# Editing a minibinder against V-type proton ATPase subunit E

The target, subunit E from Ruoffia (possibly a single domain of it): MADINGLTKSVIEREQAKVDQAVQAYEQEQAAETETKKENLKQIFVKRKLNLEQESKRQLDISLNSESLKKRDQILDTKQAIISDYIAQVKQSFEQLDAETTTKFIKSVLNDYSNPDQYEIILGEKTRDLLNNSLQVNATVSNETIADKAGFVLRQGSIEYDYLFDNLVEEKTRSLQTLIVDKIFKKS

The starting minibinder: SEEEILEEIKSLTKQLKEAMRNGAPKEEIKSLFERLLEAIKKSDSPSEEYQDGLIMAIIAHIMFIN

This is the structural model for those sequences.
């Protein structure tokens, strides 16, 4: 029989190897489970990050579009205010026309009519006062006036043609807005 | 230069006003009107000359051109 101490040592070493192998197998299994959990968490994080980035981009795009529309509306409001101010100044400037320019206008208008002697001119009170009975035209100048107005009206029977200056400006408002927009605001 | 453009506007405004006052032919008034609007278009900023010129052009347009 061999050395009893040698046989005892061999048995202990064999049992120790079995324990070591079982521990190693358990550690490998735990490492694989841990790696699987890490990979799953990584994929969840990546997906959540992508979803947050897409949502952030969508919110930014909505905000940029909303701000662009607001800026456009502010520009339109400013342009409309400028146009209205010019129209008001034009009306005021018509009130300040001199007698020579006013007379040339009246004569220019009458030249568009075939039979000016068939018309009666009714002056606005302000224009009558400016011209002080000095108007010499082929039409009859009425003693009647239109209170607190500048410009004139042509009458032929029951038909009246309105050349009161405020009404001329109002009639031409759309044409003036187009002119102002095309000449002043379209520089780009 | 901007100063030269403003002087051109001022000069054309005066010429257009005198043409209307003197009863110039419609073609002459229209030519001055168009030159005045071109000069205004060259200006980069609103000035007194710019504003006075545009008002005079509008008056000429309403009374003698259209």

The site is mostly helical, spanning target residues Tyr86 to Asp112 and Phe165 to about Lys186. Binder helix 3 lies along its hydrophobic side chains, while helices 1 and 2 reach the charged edges. The binder has 66 residues, so every higher residue number belongs to the target.

All structures and binding outcomes here are computed, not measured, and reflect a model's prediction of each variant's interface. Each round is built on, and compared with, the best design so far, called the working design.

## Helix 3 and the hydrophobic face

Round 1 makes Ile55Phe and Phe64Tyr. Ile55 rests against the target's Gln89, and Phe64 against Thr101, Lys104, Phe105 and Ser108. The pair appears to impair predicted binding severely and is dropped. No reliable pose emerges, so contacts cannot show whether the bulkier ring at 55 or the hydroxyl at 64 is responsible.

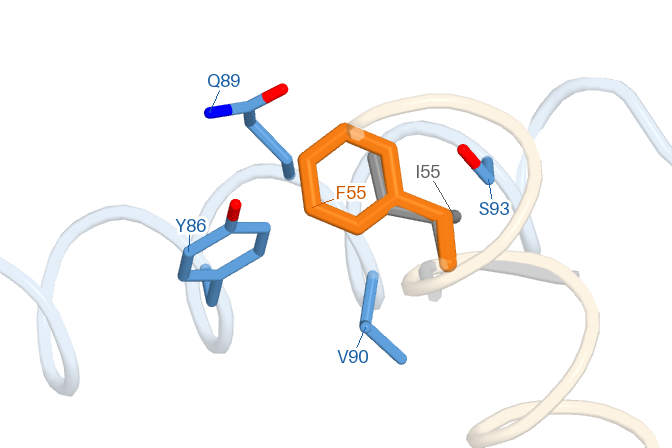
Ile55Phe laid onto the earlier pose near Tyr86, Gln89, Val90 and Ser93, with the old side chain gray, the new one orange and target residues blue. Throughout, dashed lines are the polar contacts of just the one model drawn; the text goes by what most predictions agree on, which may be fewer bonds.

Round 2 makes Lys41Asp and Ile58Leu. Lys41 only grazes the target's Lys183 and Lys187, while Ile58 sits on Val90, Leu176 and Ile180. For predicted binding, the pair is beneficial, and both edits enter the working design. Asp41 forms a salt bridge with Lys183, and Leu58 extends its packing to Leu179. Binder Tyr50 also gains a hydrogen bond to the Lys183 backbone. Complementary charge and a better-fitting branch could both contribute.

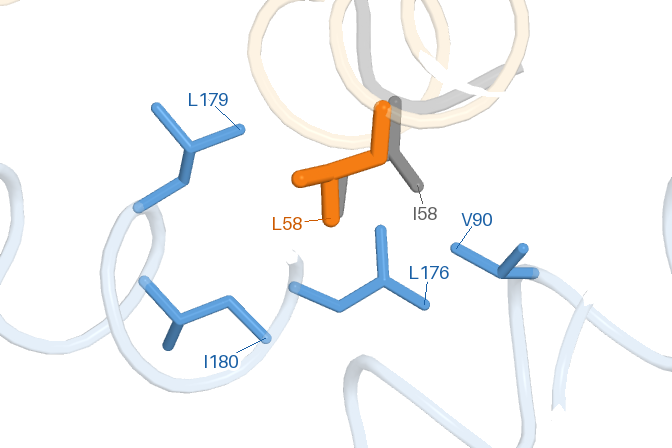
Ile58Leu among Val90, Leu176, Leu179 and Ile180.

Round 3 makes His61Tyr and Ile62Val. His61 hydrogen-bonds to Ser175 and leans on Leu179, while Ile62 contacts Phe94, Leu168, Val169, Lys172 and Leu176. The predicted effect on binding is positive, and both are kept. Tyr61 retains the hydrogen bond and adds packing against Ser175, Val62 gives up Val169, and binder Lys26 gains a salt bridge to Asp112. The larger ring may cover the surface better, though its share cannot be separated from valine's.

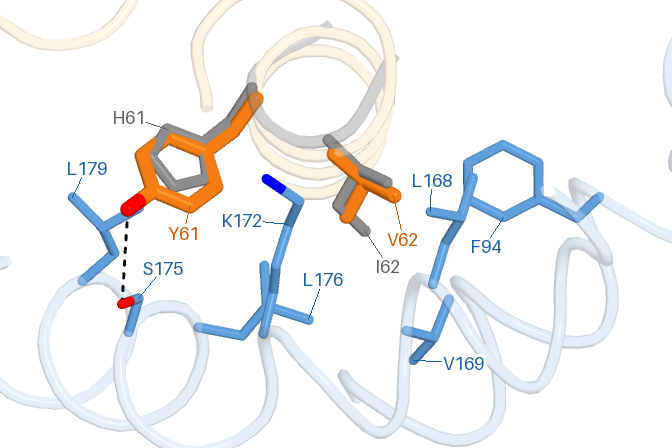
Ile62Val and His61Tyr beside Phe94, Leu168, Lys172, Ser175, Leu176 and Leu179.

## Position 58 and the charged edges

Round 4 makes Arg21Gln, Leu58Ile and Phe64Arg. Arg21 forms salt bridges with the target's Asp98 and Glu100, Leu58 sits in its aliphatic patch, and Phe64 touches Phe105 and Ser108. The set appears to weaken modelled binding greatly and is discarded. No dependable pose results. The starting design docks with Ile58, so suspicion falls more on removing a charge at 21 or placing one beside Phe105.

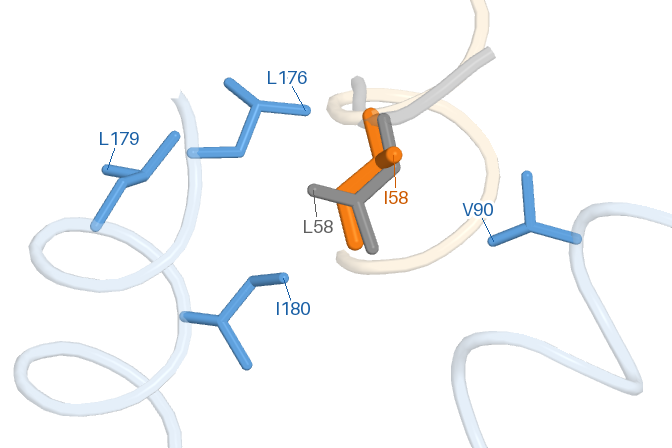
Leu58Ile with Val90, Leu176, Leu179 and Ile180.

Round 5 makes Arg21Glu, Gly23Glu and Leu58Phe. Arg21 and Leu58 start with the same partners, and the loop residue Gly23 just brushes Lys104. For predicted binding, the combination is very harmful, so it is rejected. The model cannot place this binder with confidence. Glu21 would face Asp98 and Glu100, making repulsion plausible, but lost loop flexibility or crowding at 58 could matter too.

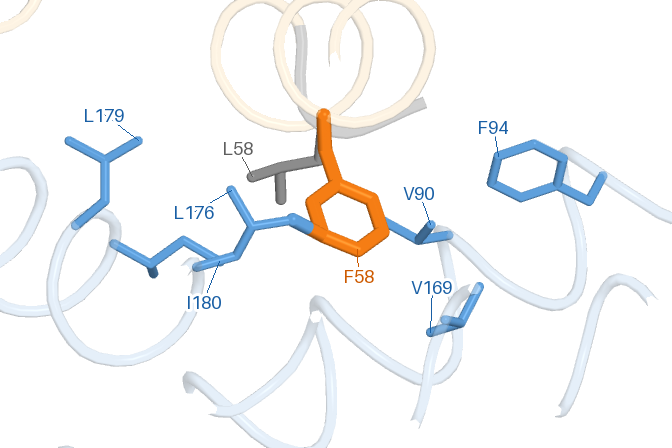
Leu58Phe near Val90, Phe94, Leu176, Leu179 and Ile180.

Round 6 makes Asp41Gln and Gln51Asp. Asp41 pairs with Lys183 but also lies near the like-charged Asp182, and Gln51 hardly reaches Tyr86. The computed effect on binding is roughly neutral, and the working design stands. Gln41 still leans on Lys183 without the salt bridge, while Asp51 hydrogen-bonds to Tyr86. Elsewhere, Tyr50 and Tyr61 lose their hydrogen bonds and helix 2 gains packing on Leu179. These gains and losses may cancel.

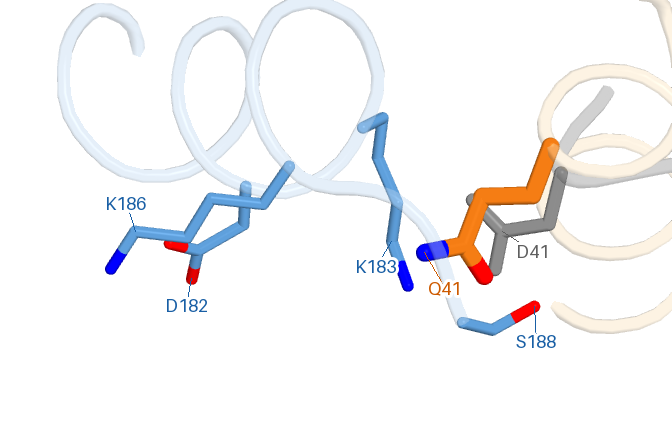
Asp41Gln beside Asp182, Lys183, Lys186 and Ser188.

Round 7 makes Arg21His, Gln51Asn and Leu58Phe. The old residues contact the acidic pair, the edge of Tyr86 and the aliphatic patch, respectively. The edits appear to impair predicted binding and are left behind. His21 trades the salt bridges for a hydrogen bond to Asp98, Asn51 hydrogen-bonds to Tyr86, and Phe58 keeps leucine's partners. A ring can evidently be accommodated at 58, but a poorer fit there or weaker attraction at 21 may explain the decline.

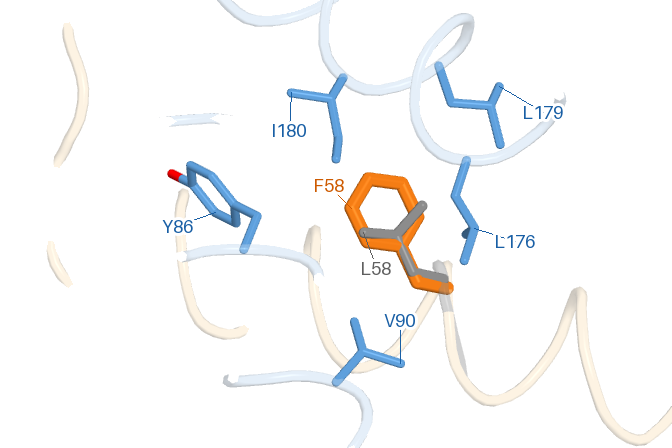
Leu58Phe with Tyr86, Val90, Leu176, Leu179 and Ile180.

## Around the target's Phe94

Round 8 makes Leu37Trp and Val62Glu. Leu37 lies against Lys183, and Val62 nestles among Phe94, Leu168, Lys172 and Leu176. For modelled binding, the pair is highly damaging, and neither edit is kept. There is no trustworthy pose. Burying a carboxylate among mostly hydrophobic neighbours is probably costly even with Lys172 nearby, although tryptophan's bulk may also interfere.

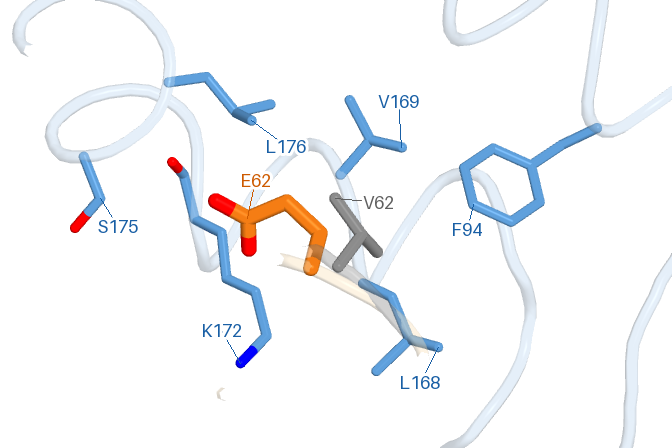
Val62Glu laid onto the earlier pose among Phe94, Leu168, Val169, Lys172 and Leu176.

Round 9 makes Ile59Arg and Asn66Gln. Ile59 contacts Ser93 and Phe94, while Asn66 skims Lys172. The predicted effect on binding is about neutral, so the working design is unchanged. Arg59 packs against Phe94 and Leu97, and Gln66 remains peripheral. Arginine's long carbon stem probably supplies the packing while its charge reaches solvent.

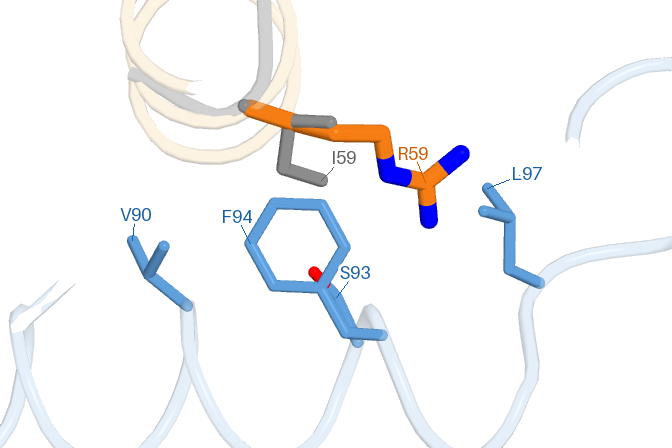
Ile59Arg beside Val90, Ser93, Phe94 and Leu97.

Round 10 makes Arg21Gln and Val62His, replacing the partner of Asp98 and Glu100 and the small residue between Phe94 and Leu176. The pair appears to reduce predicted binding sharply and is dropped. No convincing complex forms. A polar ring may suit position 62 poorly, but Gln21 also features in round 4 and cannot be cleared.

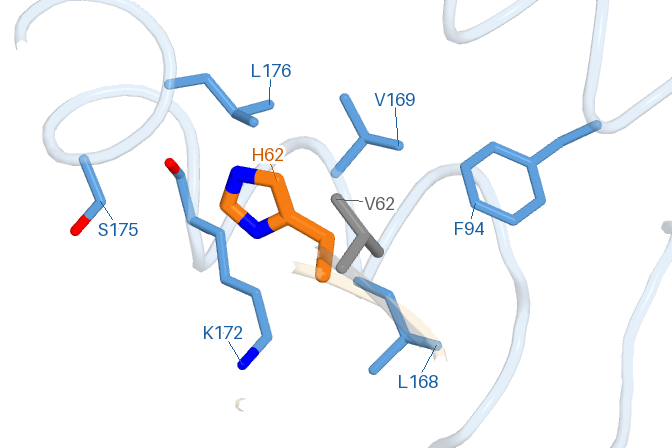
Val62His laid onto the earlier pose among Phe94, Leu168, Val169, Lys172 and Leu176.

Round 11 makes Arg21Lys and Met63Leu. Arg21 holds its salt bridges, and Met63 touches Phe94, Leu97, Thr101 and Phe105. For computed binding, the pair is largely inconsequential and is not adopted. Lys21 rests against Glu100 without salt bridges, while Leu63 contacts Phe94, Phe105 and Phe165. Those bridges therefore seem dispensable here, perhaps because the positive charge remains, and leucine seems an adequate hydrophobic substitute.

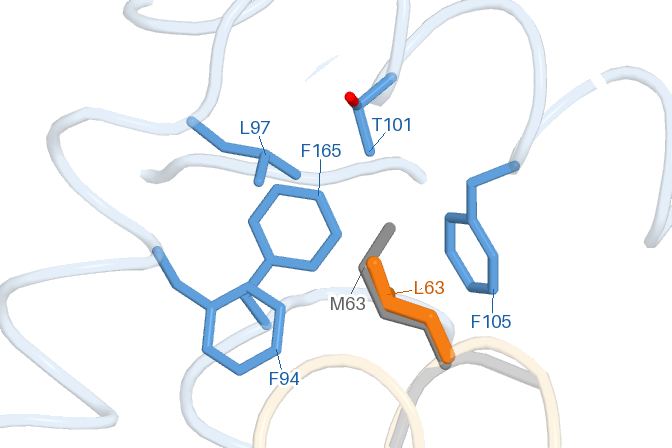
Met63Leu with Phe94, Leu97, Thr101, Phe105 and Phe165.

## Helix 3 from Tyr86 to Phe105

Round 12 makes Leu54Gly and Ile55Glu. Leu54 fills the space between Tyr86, Lys183 and Ile184, and Ile55 contacts Tyr86 and Gln89. The predicted effect on binding is strongly negative, and both are discarded. The binder still docks, but the new residues make only glancing contact, and Asp41 loses its salt bridge. Stripping away hydrophobic surface likely loosens this end, and glycine may also destabilize the helix.

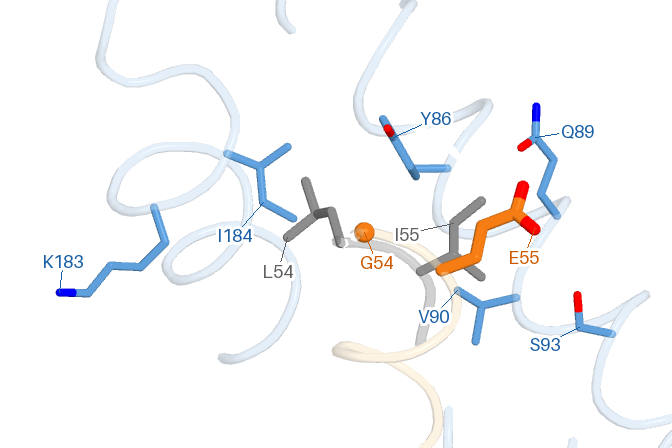
Ile55Glu and Leu54Gly near Tyr86, Gln89, Ser93, Lys183 and Ile184.

Round 13 makes Leu54Phe, Ile55Val and Val62Pro. The first two old residues share Tyr86, and Val62 sits against Phe94 and Leu176. The set appears to impair modelled binding heavily and is rejected. The model finds no credible pose. Proline lacks the backbone NH that a helix needs, making it a natural suspect, though the other edits could disturb packing at Tyr86.

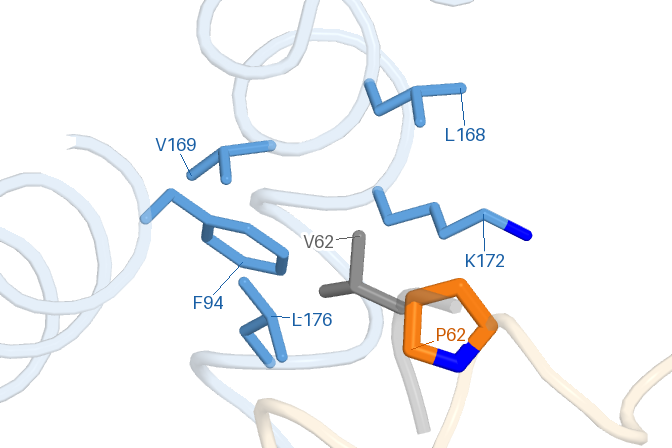
Val62Pro laid onto the earlier pose among Phe94, Leu168, Val169, Lys172 and Leu176.

Round 14 makes Asp44Asn and Leu54Arg. Asp44 forms a salt bridge with Lys186, and Leu54 contacts Tyr86, Lys183 and Ile184. For predicted binding, the pair is very harmful and is not carried forward. The pose is again uncertain. Arginine would put a positive charge into a hydrophobic spot beside Lys183, just as Asn44 removes a nearby negative one.

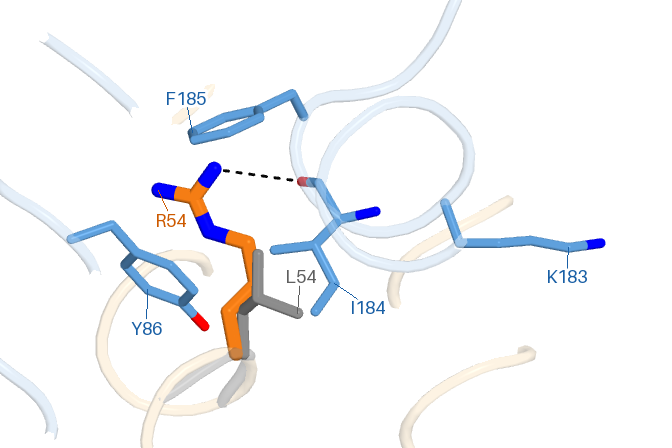
Leu54Arg beside Tyr86, Lys183, Ile184 and Phe185.

Round 15 makes Tyr50Phe, Ile59Met and Phe64Tyr. Tyr50 hydrogen-bonds to the Lys183 backbone, Ile59 contacts Ser93 and Phe94, and Phe64 touches Phe105 and Ser108. The predicted effect on binding is positive, and all three join the working design. Phe50 exchanges the hydrogen bond for packing against Lys183 and Ile184, Met59 keeps the same partners, and Tyr64 retains Phe105. Better nonpolar contact at 50 may help, but no edit is isolated. Since Tyr64 is tolerated here, Phe55 becomes the likelier problem in round 1.

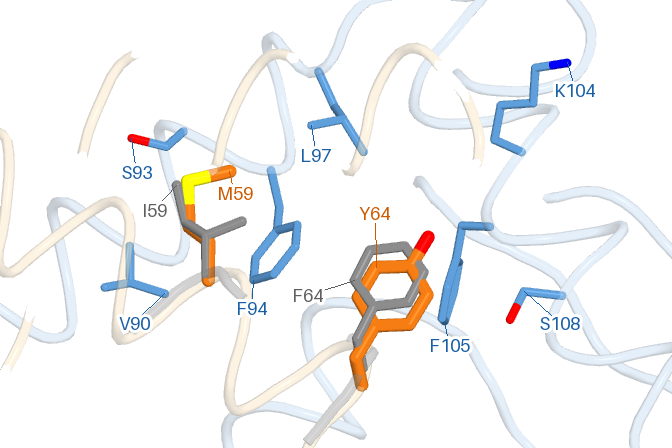
Ile59Met and Phe64Tyr near Ser93, Phe94, Leu97, Lys104, Phe105 and Ser108.

## What the target wants

The best design overall carries Lys41Asp, Tyr50Phe, Ile58Leu, Ile59Met, His61Tyr, Ile62Val and Phe64Tyr. Its modelled interface is confident, and it is predicted to bind far better than the start.

Its sequence: SEEEILEEIKSLTKQLKEAMRNGAPKEEIKSLFERLLEAIDKSDSPSEEFQDGLIMALMAYVMYIN

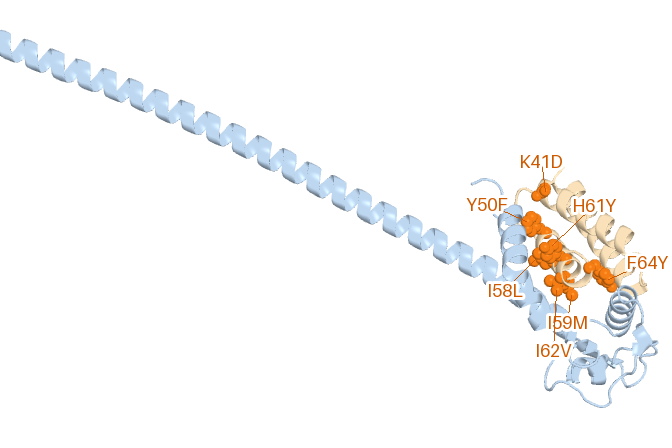
The final complex, with the target pale blue, the binder pale orange and side chains that differ from the start as orange spheres.

The predictions favor a continuous hydrophobic face on binder helix 3. Its core is aliphatic: Leu54 and Ile55 against Tyr86, Leu58 among Val90, Leu176, Leu179 and Ile180, and Val62 between Phe94 and Leu176. Methionine or leucine at 63 covers Phe94 and Phe105. Aromatic rings suit the margins, with Phe50 on Ile184, Tyr61 on Ser175 and Leu179, and Tyr64 on Phe105. Position 59 accepts varied side chains with enough carbon to reach Phe94.

At the edges, the predictions favor a positive residue at 21 facing Asp98 and Glu100, and acidic residues at 41 and 44 near Lys183 and Lys186, although neutral Gln41 is tolerated.

They argue against charge at 54, 55, 62 or 64, rings at 54, 55, 58 or 62, glycine or proline within helix 3, and an acid at 21. Each of these is tested only alongside other edits, so the overall pattern deserves more trust than any single warning.